# Reading the interface of a minibinder for an FMN-binding protein

The surface this binder covers has several parts: a greasy helical stretch near the target's N-terminus, a strand face that mixes hydrophobic and charged side chains, and the loops and short helices around them. The target is an FMN-binding domain-containing protein from Bacteroidota, and the binder is a helical miniprotein of 73 residues.

Target sequence: MKKRYSSIALLLLVATSSVATYSYLPDYLTKKMSRQLTKIFGKEMKYQEVAIGDSLAINHQIFEVKTNDTLSGYSMITRALGCQTGGCDKPNKDTISFEEFFFLTAFDKQKNIKKVRVLEYTSDHGYQIANKGWLKQFERDSTFEVGRNIDGISGATISVKSITKAVNEQIIILRDKH

Starting binder: MRKAISKMSNKKLIKTSSELVDYIEDQGKLSPPAKALLKVLVDELKFRLEYAPDNKSIKEAIKRLEKVYKKYN

Modelled complex:
Amino acid sequence: MKKRYSSIALLLLVATSSVATYSYLPDYLTKKMSRQLTKIFGKEMKYQEVAIGDSLAINHQIFEVKTNDTLSGYSMITRALGCQTGGCDKPNKDTISFEEFFFLTAFDKQKNIKKVRVLEYTSDHGYQIANKGWLKQFERDSTFEVGRNIDGISGATISVKSITKAVNEQIIILRDKH
Amino acid sequence: MRKAISKMSNKKLIKTSSELVDYIEDQGKLSPPAKALLKVLVDELKFRLEYAPDNKSIKEAIKRLEKVYKKYN
């Protein structure tokens, strides 16, 4: 193999399988989601992923939640970008990385938010968005905006903005595509 | 593929994008695997640009990928 294409060689090989478009969600996050959905919808709930279509929602997954074959609600898992380890400052020009995090939003049958829960957050900055009391601010029918109806959190600016934006996206996707 | 790309640093993502552009230009065509990779790279770059809207390197990577897409698709 020529060294010229070393970064893309494996990626191109994987892309030839065309099955590389499957769910982004790691298995252990599915277990965390299942535990949360049991608490929210009861032990008898079952869930099934629903296709979102093309690229509109590449960072989102939707699940229908049913109890005894009757629709109980919906769940979404979303990948968002948060504060990197070491700080929640503006990214520098050369090496900037945000750290991804994953959160769950459960919806009732009317597609209103029942719960928002952070499933995984690894950065040492911005983890305050996992606080259940703060997350209750999303448990209403609204378009959310930091500084208007969502409180900011000092030292967590990027993560607060990110989860707020992502929740608004979840609502649009769920109501427009399902 | 999407999982691997989502884990890349900005630096690696930009380098991978540049290599794909060069590969497509060298091939003189947009093969199905290259098209799939291009779409995933553009999606991730655009997503990161929302969080860093003044990042010139990300903007340029997107521009180059979209240019070769237009040229060969």
């Amino acid at each position: 193999m020529k060294k010229r294409y070393s970064s893309i060689a494996l990626l191109l090989l994987v892309a030839t399988s065309s099955v590389a478009t499957y769910s982004y969600l790691p298995d252990y996050l599915t277990k965390k989601m299942s535990r949360q959905l049991t608490k929210i919808f009861g032990k008898e709930m079952k869930y099934q992923e629903v296709a979102i279509g093309d690229s509109l929602a590449i960072n989102h997954q939707i699940f229908e939640v049913k109890t005894n074959d009757t629709l109980s609600g919906y769940s979404m898992i979303t990948r968002a970008l948060g504060c990197q380890t070491g700080g929640c400052d503006k990214p520098n020009k050369d090496t900037i990385s945000f750290e991804e995090f994953f959160f769950l939003t459960a919806f009732d049958k009317q597609k209103n938010i029942k719960k928002v829960r952070v499933l995984e957050y690894t950065s040492d900055h911005g983890y305050q968005i996992a606080n259940k009391g703060w997350l209750k601010q999303f448990e209403r029918d609204s378009t959310f905006e930091v500084g208007r109806n969502i409180d900011g959190i000092s030292g967590a600016t990027i993560s607060v903005k990110s989860i707020t934006k992502a929740v608004n996206e979840q609502i649009i996707i769920l109501r427009d595509k399902h | 593929m999407r999982k691997a790309i989502s884990k890349m640093s900005n630096k690696k993502l930009i380098k991978t994008s540049s290599e794909l552009v060069d590969y497509i230009e060298d091939q003189g065509k947009l093969s199905p695997p290259a098209k799939a990779l291009l779409k995933v790279l553009v999606d991730e770059l655009k997503f990161r640009l929302e969080y860093a809207p003044d990042n010139k390197s990300i903007k340029e990577a997107i521009k180059r990928l979209e240019k070769v897409y237009k040229k060969y698709n």

Every structure here is computed, and every verdict on binding is inferred from those models, with nothing measured. Each variant changes the binder and is compared with the parent, the best design up to that point.

## Around the target's Leu12 and Tyr24

Is it correct to say that p.Ala34Arg outperforms the parent in binding the target?

Prediction: No, performance is on par. Ala34, in the binder's third helix, only grazes target Leu12. Arginine's long aliphatic stem packs against that leucine, but the added contact brings no clear benefit, and the parent stays.

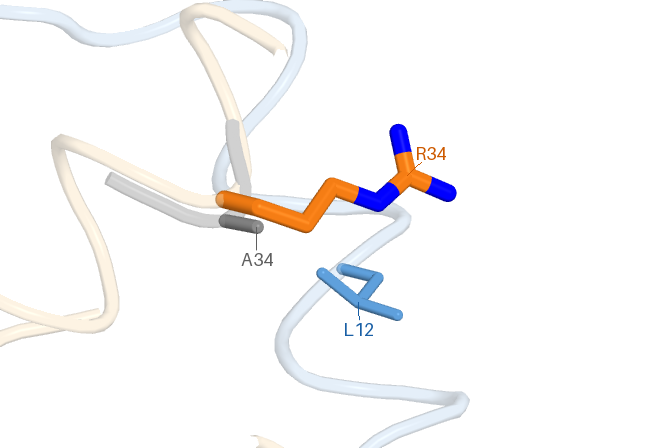
The p.Ala34Arg change beside target Leu12, with the old side chain in gray, the new one in orange and target residues in blue. Each close-up shows one of several predicted models, with close polar atoms joined by dashes; the text counts only contacts that most of the models share.

Statement: p.Lys3Gln would impair recognition of the target. True?

Prediction: Not true; recognition would improve. Lys3, in the binder's first helix, rests against target Tyr24. Glutamine keeps that contact and adds Pro26, so a neutral amide may suit this largely nonpolar loop better than a charge. Elsewhere, binder Asn10 gains packing on target Ser97, while binder Arg2 leaves target Ile58. This variant becomes the parent.

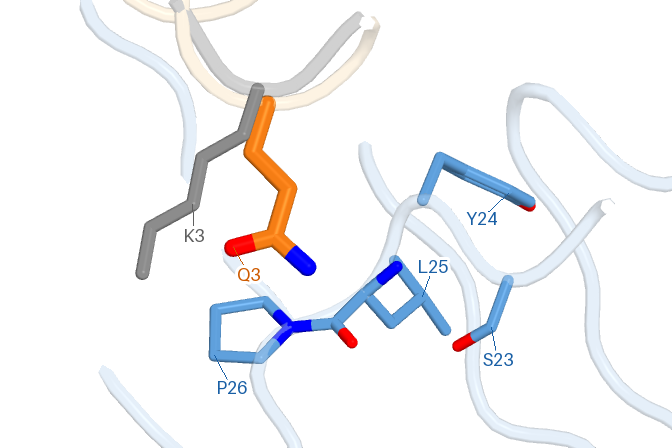
The p.Lys3Gln change with target Ser23, Tyr24, Leu25 and Pro26.

## The strand face and outlying polar contacts

Does p.Asp26Glu/p.Phe47Leu compromise binding relative to the parent?

Prediction: Yes, severely, and the model finds no reliable way to dock it. In the parent, Asp26 in the second helix forms a salt bridge with target Arg4 and a hydrogen bond with Tyr5. Phe47, in the third, lies against target Asn59, Arg79 and Leu81. A longer acid could misalign the polar contacts, and leucine could leave the ring's space underfilled, but either or both may be responsible. The pair is dropped.

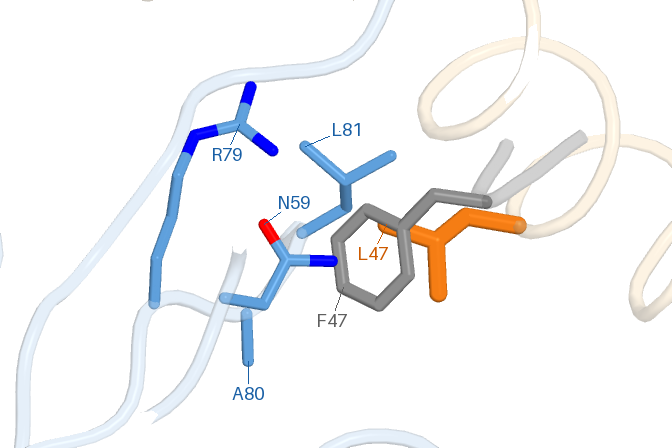
The p.Phe47Leu change with target Asn59, Arg79, Ala80 and Leu81.

Is binding to the target diminished in the p.Tyr51Phe/p.Asn55His variant?

Prediction: No; it is enhanced. At the end of the binder's third helix, Phe51 keeps the tyrosine's packing against target Leu81, Phe98, Ser162 and Lys165, and adds Lys161. In the following loop, Asn55 hardly reaches target Asp94, whereas histidine packs against it and hydrogen-bonds to both its side chain and its backbone.

A plain ring may suit the hydrophobic patch, and imidazole is a good partner for a carboxylate, but the credit cannot be divided. Both changes are carried forward.

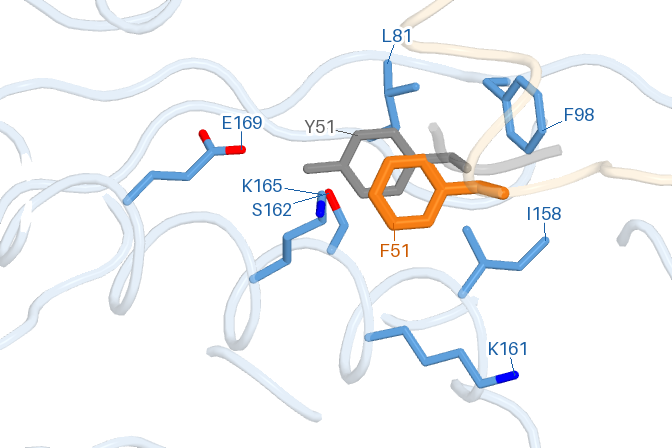
The p.Tyr51Phe change among target residues including Leu81, Phe98, Lys161, Ser162 and Lys165.

## Along the target's N-terminal helix

Is it correct to say that p.Pro33Gly binds better than the parent?

Prediction: No, the two are about level. Pro33, early in the binder's third helix, packs against target Ala15 and Thr16. Glycine has no side chain and merely brushes them, while binder Thr16 picks up target Ile8. The proline's packing appears dispensable, but the parent is kept.

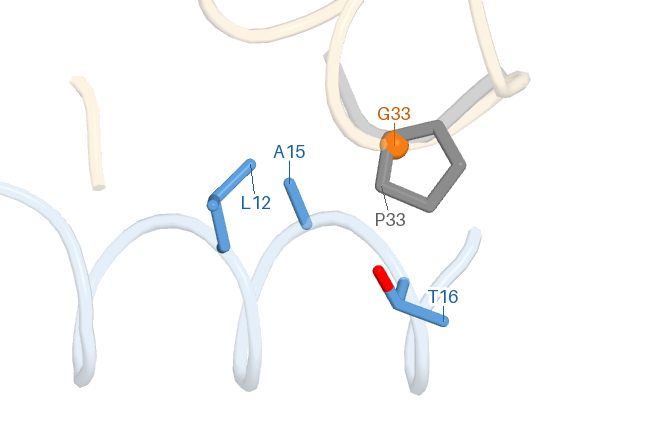
The p.Pro33Gly change with target Leu12, Ala15 and Thr16.

Statement: p.Tyr23Ile would weaken recognition of the target. True?

Prediction: Not true; recognition stays steady. Tyr23, in the binder's second helix, spans target Tyr5, Ile8 and Leu12, and isoleucine retains only Ile8. Binder Glu19 also loses its hydrogen bonds to target Ser7. New packing between binder Thr16 and target Ile8 may partly compensate. The parent keeps its tyrosine.

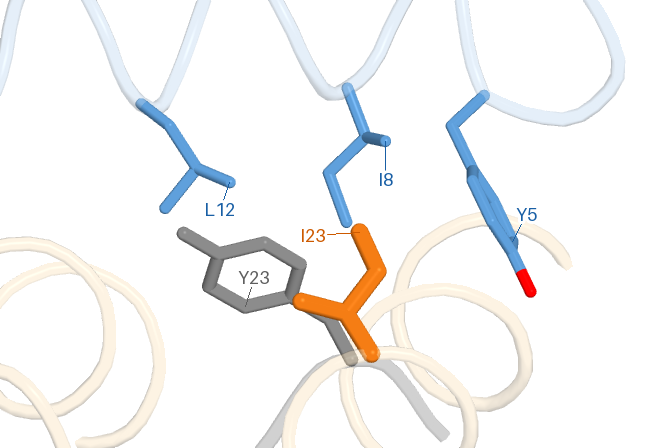
The p.Tyr23Ile change with target Tyr5, Ile8 and Leu12.

Does p.Glu19Gln/p.Glu44Arg compromise binding?

Prediction: Yes, drastically, leaving no trustworthy model of the complex. The parent's Glu19, in the second helix, hydrogen-bonds to target Ser7 and to the backbone of Ser7 and Ile8, an arrangement that suits a carboxylate near the start of a helix. Glu44, in the third helix, forms a salt bridge with target Arg79.

Glutamine removes the first charge, and arginine reverses the second, probably repelling Arg79. Neither is tested alone, and neither is kept.

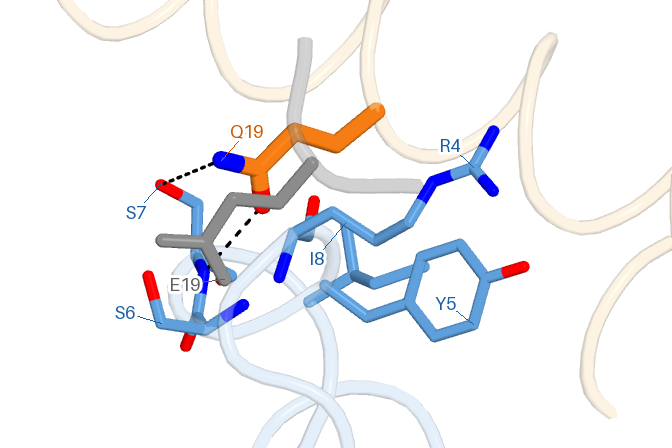
The p.Glu19Gln change with target Arg4, Tyr5, Ser6, Ser7 and Ile8.

## The binder's first helix and the loop beyond

Is binding diminished in the p.Ile5Tyr variant?

Prediction: Yes, diminished. Binder Ile5 packs against target Leu11, and so does its replacement. Some contacts appear elsewhere, including binder Met1 with target Val14, but binder Gln3 loses target Tyr24 and binder His55 loses its hydrogen bond to the target's Asp94 backbone. The bulkier ring may nudge the binder out of register. Ile5 stays.

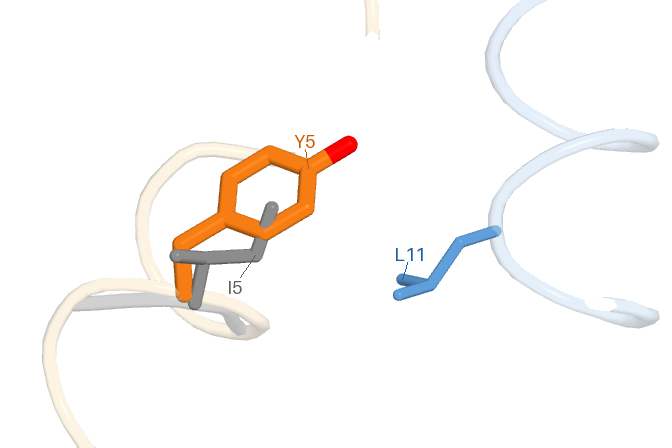
The p.Ile5Tyr change beside target Leu11.

Is it correct to say that p.Ser6Asn outperforms the parent?

Prediction: Correct; it binds better. Binder Ser6 packs against target Arg79, makes a backbone hydrogen bond with it, and also hydrogen-bonds to target Glu100. Asparagine preserves the Arg79 contacts but gives up Glu100. Binder Gln3 regains packing on target Pro26, while binder Asn10 and Arg48 lose some of theirs. These exchanges do not clearly explain the gain. The variant becomes the parent.

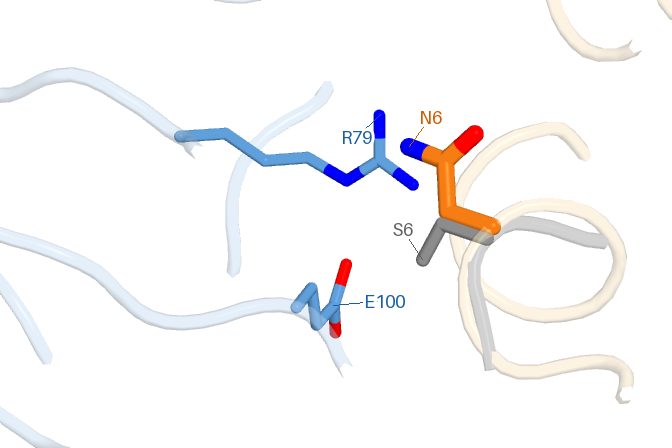
The p.Ser6Asn change with target Arg79 and Glu100.

Statement: p.Ile5His/p.Asn6Phe would impair recognition. True?

Prediction: True, recognition would suffer. Histidine gives up the isoleucine's packing on target Leu11 and finds no lasting partner. Phe6 keeps the Arg79 contacts and also reaches target Tyr24 and Ile58. However, binder Met1 and Arg2 lose packing, and Gln3 loses a hydrogen bond to the backbone of target Leu25. A polar ring may be a poor match for Leu11, or the phenylalanine may crowd its neighbours. The parent is unchanged.

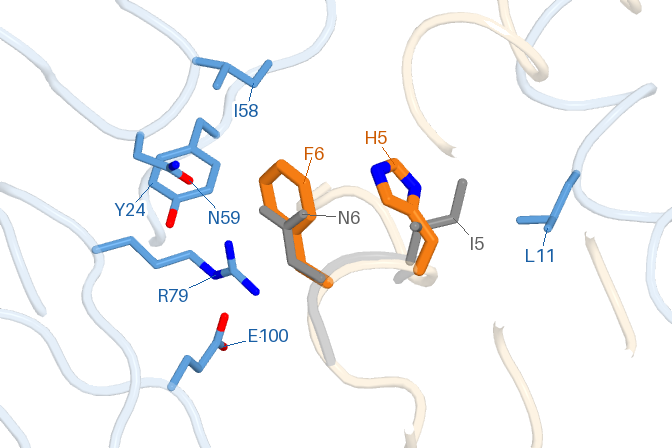
The p.Ile5His/p.Asn6Phe changes with target residues including Leu11, Tyr24, Ile58 and Arg79.

Does p.Ser9Met compromise binding relative to the parent?

Prediction: Yes, it does. Ser9 sits in the loop between the binder's first and second helices, just skimming target Ser97, and methionine gets no better purchase. Binder Gln3 also loses target Tyr24. The contacts explain little, though a small polar residue may suit the turn better. Serine is retained.

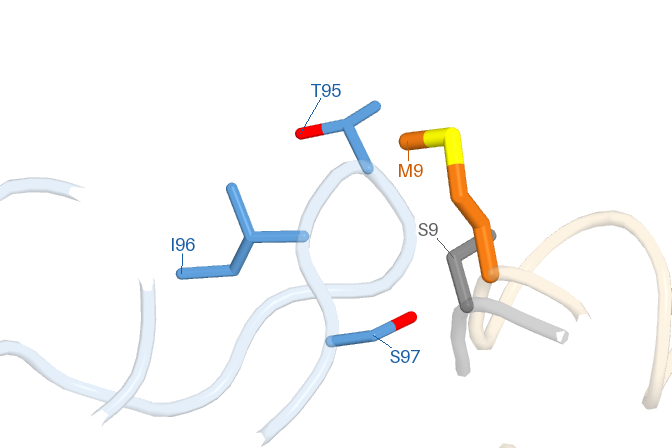
The p.Ser9Met change with target Thr95, Ile96 and Ser97.

## The rim of the interface

Is binding diminished in the p.Asp54Glu variant?

Prediction: No, it is essentially undiminished. Asp54, in the loop after the binder's third helix, makes only glancing contact with target Asp94. The longer glutamate also comes near target Lys93 but forms no salt bridge. With no clear gain, the parent stands.

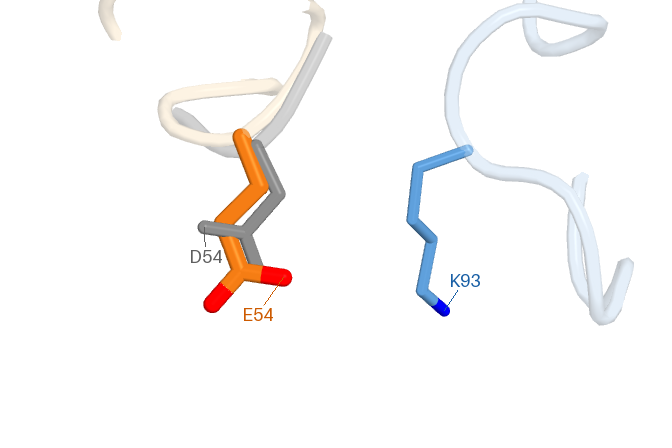
The p.Asp54Glu change near target Lys93.

Is it correct to say that p.Gln3Trp/p.Asp22Glu outperforms the parent?

Prediction: Incorrect; it underperforms by a wide margin. Binder Gln3 nestles against target Tyr24, Leu25 and Pro26 and hydrogen-bonds to the Leu25 backbone. Tryptophan forfeits all of this and only grazes target Tyr22, while binder Arg2, Ile5 and Phe51 also lose packing. At position 22, in the binder's second helix, either acid is at the very edge of target Arg4 and Tyr5. The bulky indole is the likelier cause, although it is not tested alone. Both changes are discarded.

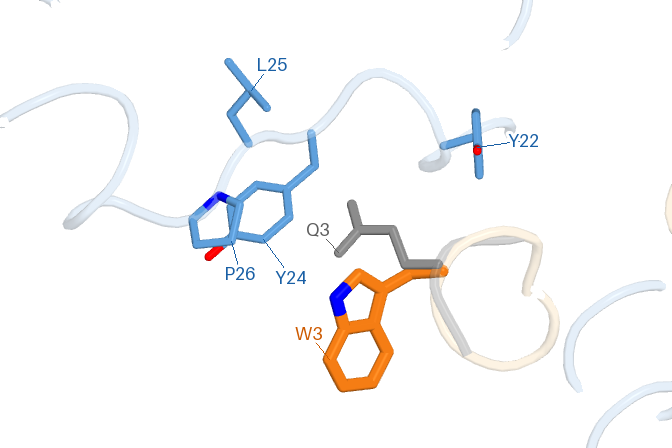
The p.Gln3Trp change with target Tyr22, Tyr24, Leu25 and Pro26.

## Nonpolar contacts and their surroundings

Statement: p.Leu20Arg would impair recognition. True?

Prediction: Not true; recognition holds about steady. Leu20, in the binder's second helix, packs against target Ile8, whereas arginine makes no stable contact. The binder shifts, losing packing on target Tyr5, Leu11 and Ala15 and gaining it on Leu81 and Asn92. These changes may roughly cancel, and the parent is kept.

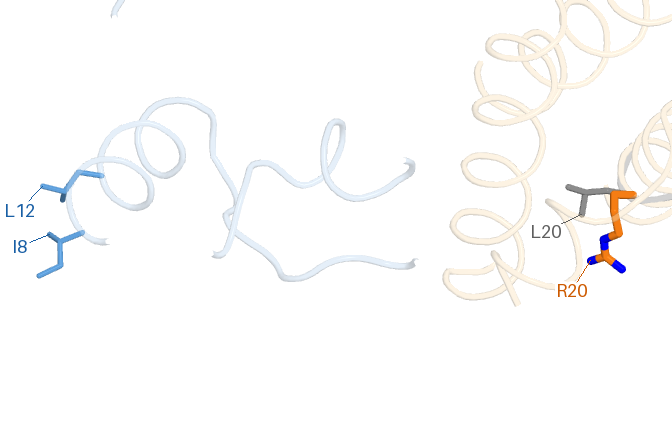
The p.Leu20Arg change with target Ile8 and Leu12.

Does p.Ile5Phe compromise binding?

Prediction: Yes, heavily. Like isoleucine, phenylalanine packs against target Leu11, and new contacts form around target Ser7 and Ile8. But binder Gln3 loses target Pro26 and its hydrogen bond to Leu25, and binder His55 loses its bond to the target's Asp94 backbone. As with tyrosine, a ring here seems to unsettle other parts of the interface, although the contacts do not show why this penalty is larger. Isoleucine stays.

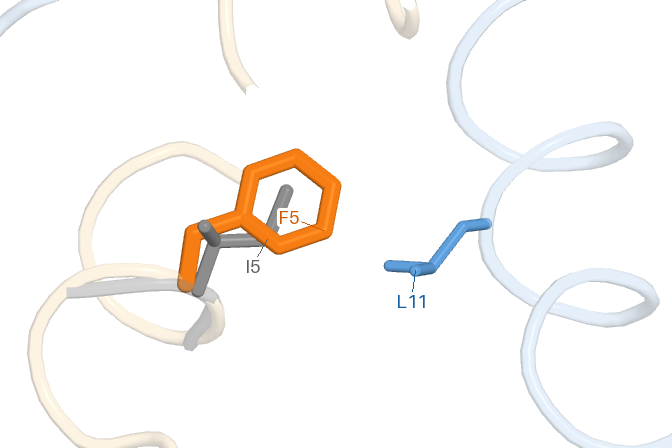
The p.Ile5Phe change beside target Leu11.

Is binding diminished in the p.Ser9Glu/p.Phe47Met variant?

Prediction: Yes, greatly, and no dependable bound structure emerges. In the parent, Ser9 lies at the fringe of target Ser97, and Phe47 packs against target Leu81. Flexible methionine may be a poor substitute for a flat ring, but position 9 has also responded badly to a longer side chain, so the cause is unresolved. Neither change is kept.

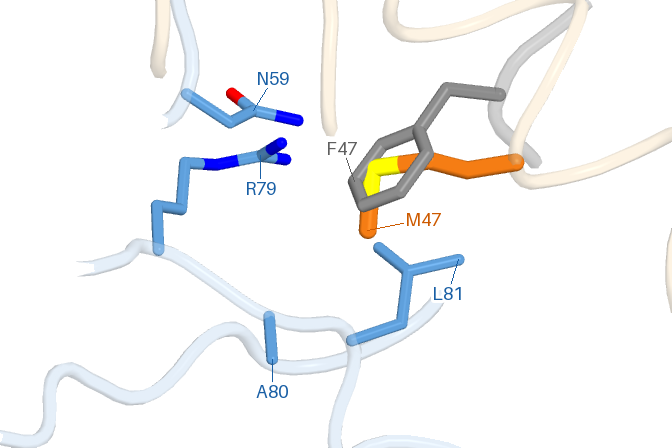
The p.Phe47Met change with target Asn59, Arg79, Ala80 and Leu81.

## The whole interface

The best design carries p.Lys3Gln/p.Ser6Asn/p.Tyr51Phe/p.Asn55His. It is predicted to bind far better than the starting design, and its interface is modelled with confidence.

Final binder: MRQAINKMSNKKLIKTSSELVDYIEDQGKLSPPAKALLKVLVDELKFRLEFAPDHKSIKEAIKRLEKVYKKYN

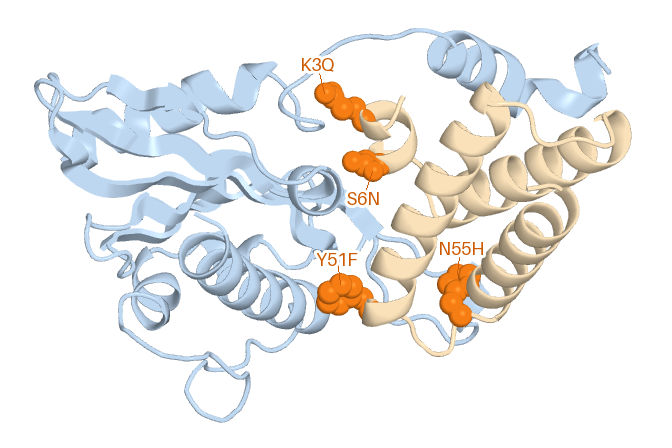
The final complex, with the target in pale blue, the binder in pale orange and the side chains that differ from the start as orange spheres.

So what does this target want? On its strand face, the predictions favor aromatic rings: binder Phe47 against target Leu81, and Phe51 against Leu81 and Phe98. They favor acids at binder positions 19, 26 and 44, facing target Ser7, Arg4 and Arg79 respectively, and a hydrogen-bonding histidine at 55 for target Asp94. All of these preferences rest on paired changes, so the weight of each is uncertain.

The evidence is more direct at the binder's N-terminal end. There the predictions favor glutamine at 3 for the target's Tyr24–Pro26 loop, branched aliphatic isoleucine at 5 for Leu11, asparagine at 6 beside Arg79, and a small serine at 9. Binder Leu37, never varied, covers target Ile8, Leu11 and Leu12, while positions 20, 23, 33, 34 and 54 each tolerate the substitution tried.

The models argue against rings at binder positions 3, 5 and 6 and long side chains at 9. They also disfavor replacing Phe47 or disturbing the acidic anchors, with the caveat that only the rings at 5 and methionine at 9 are tested alone.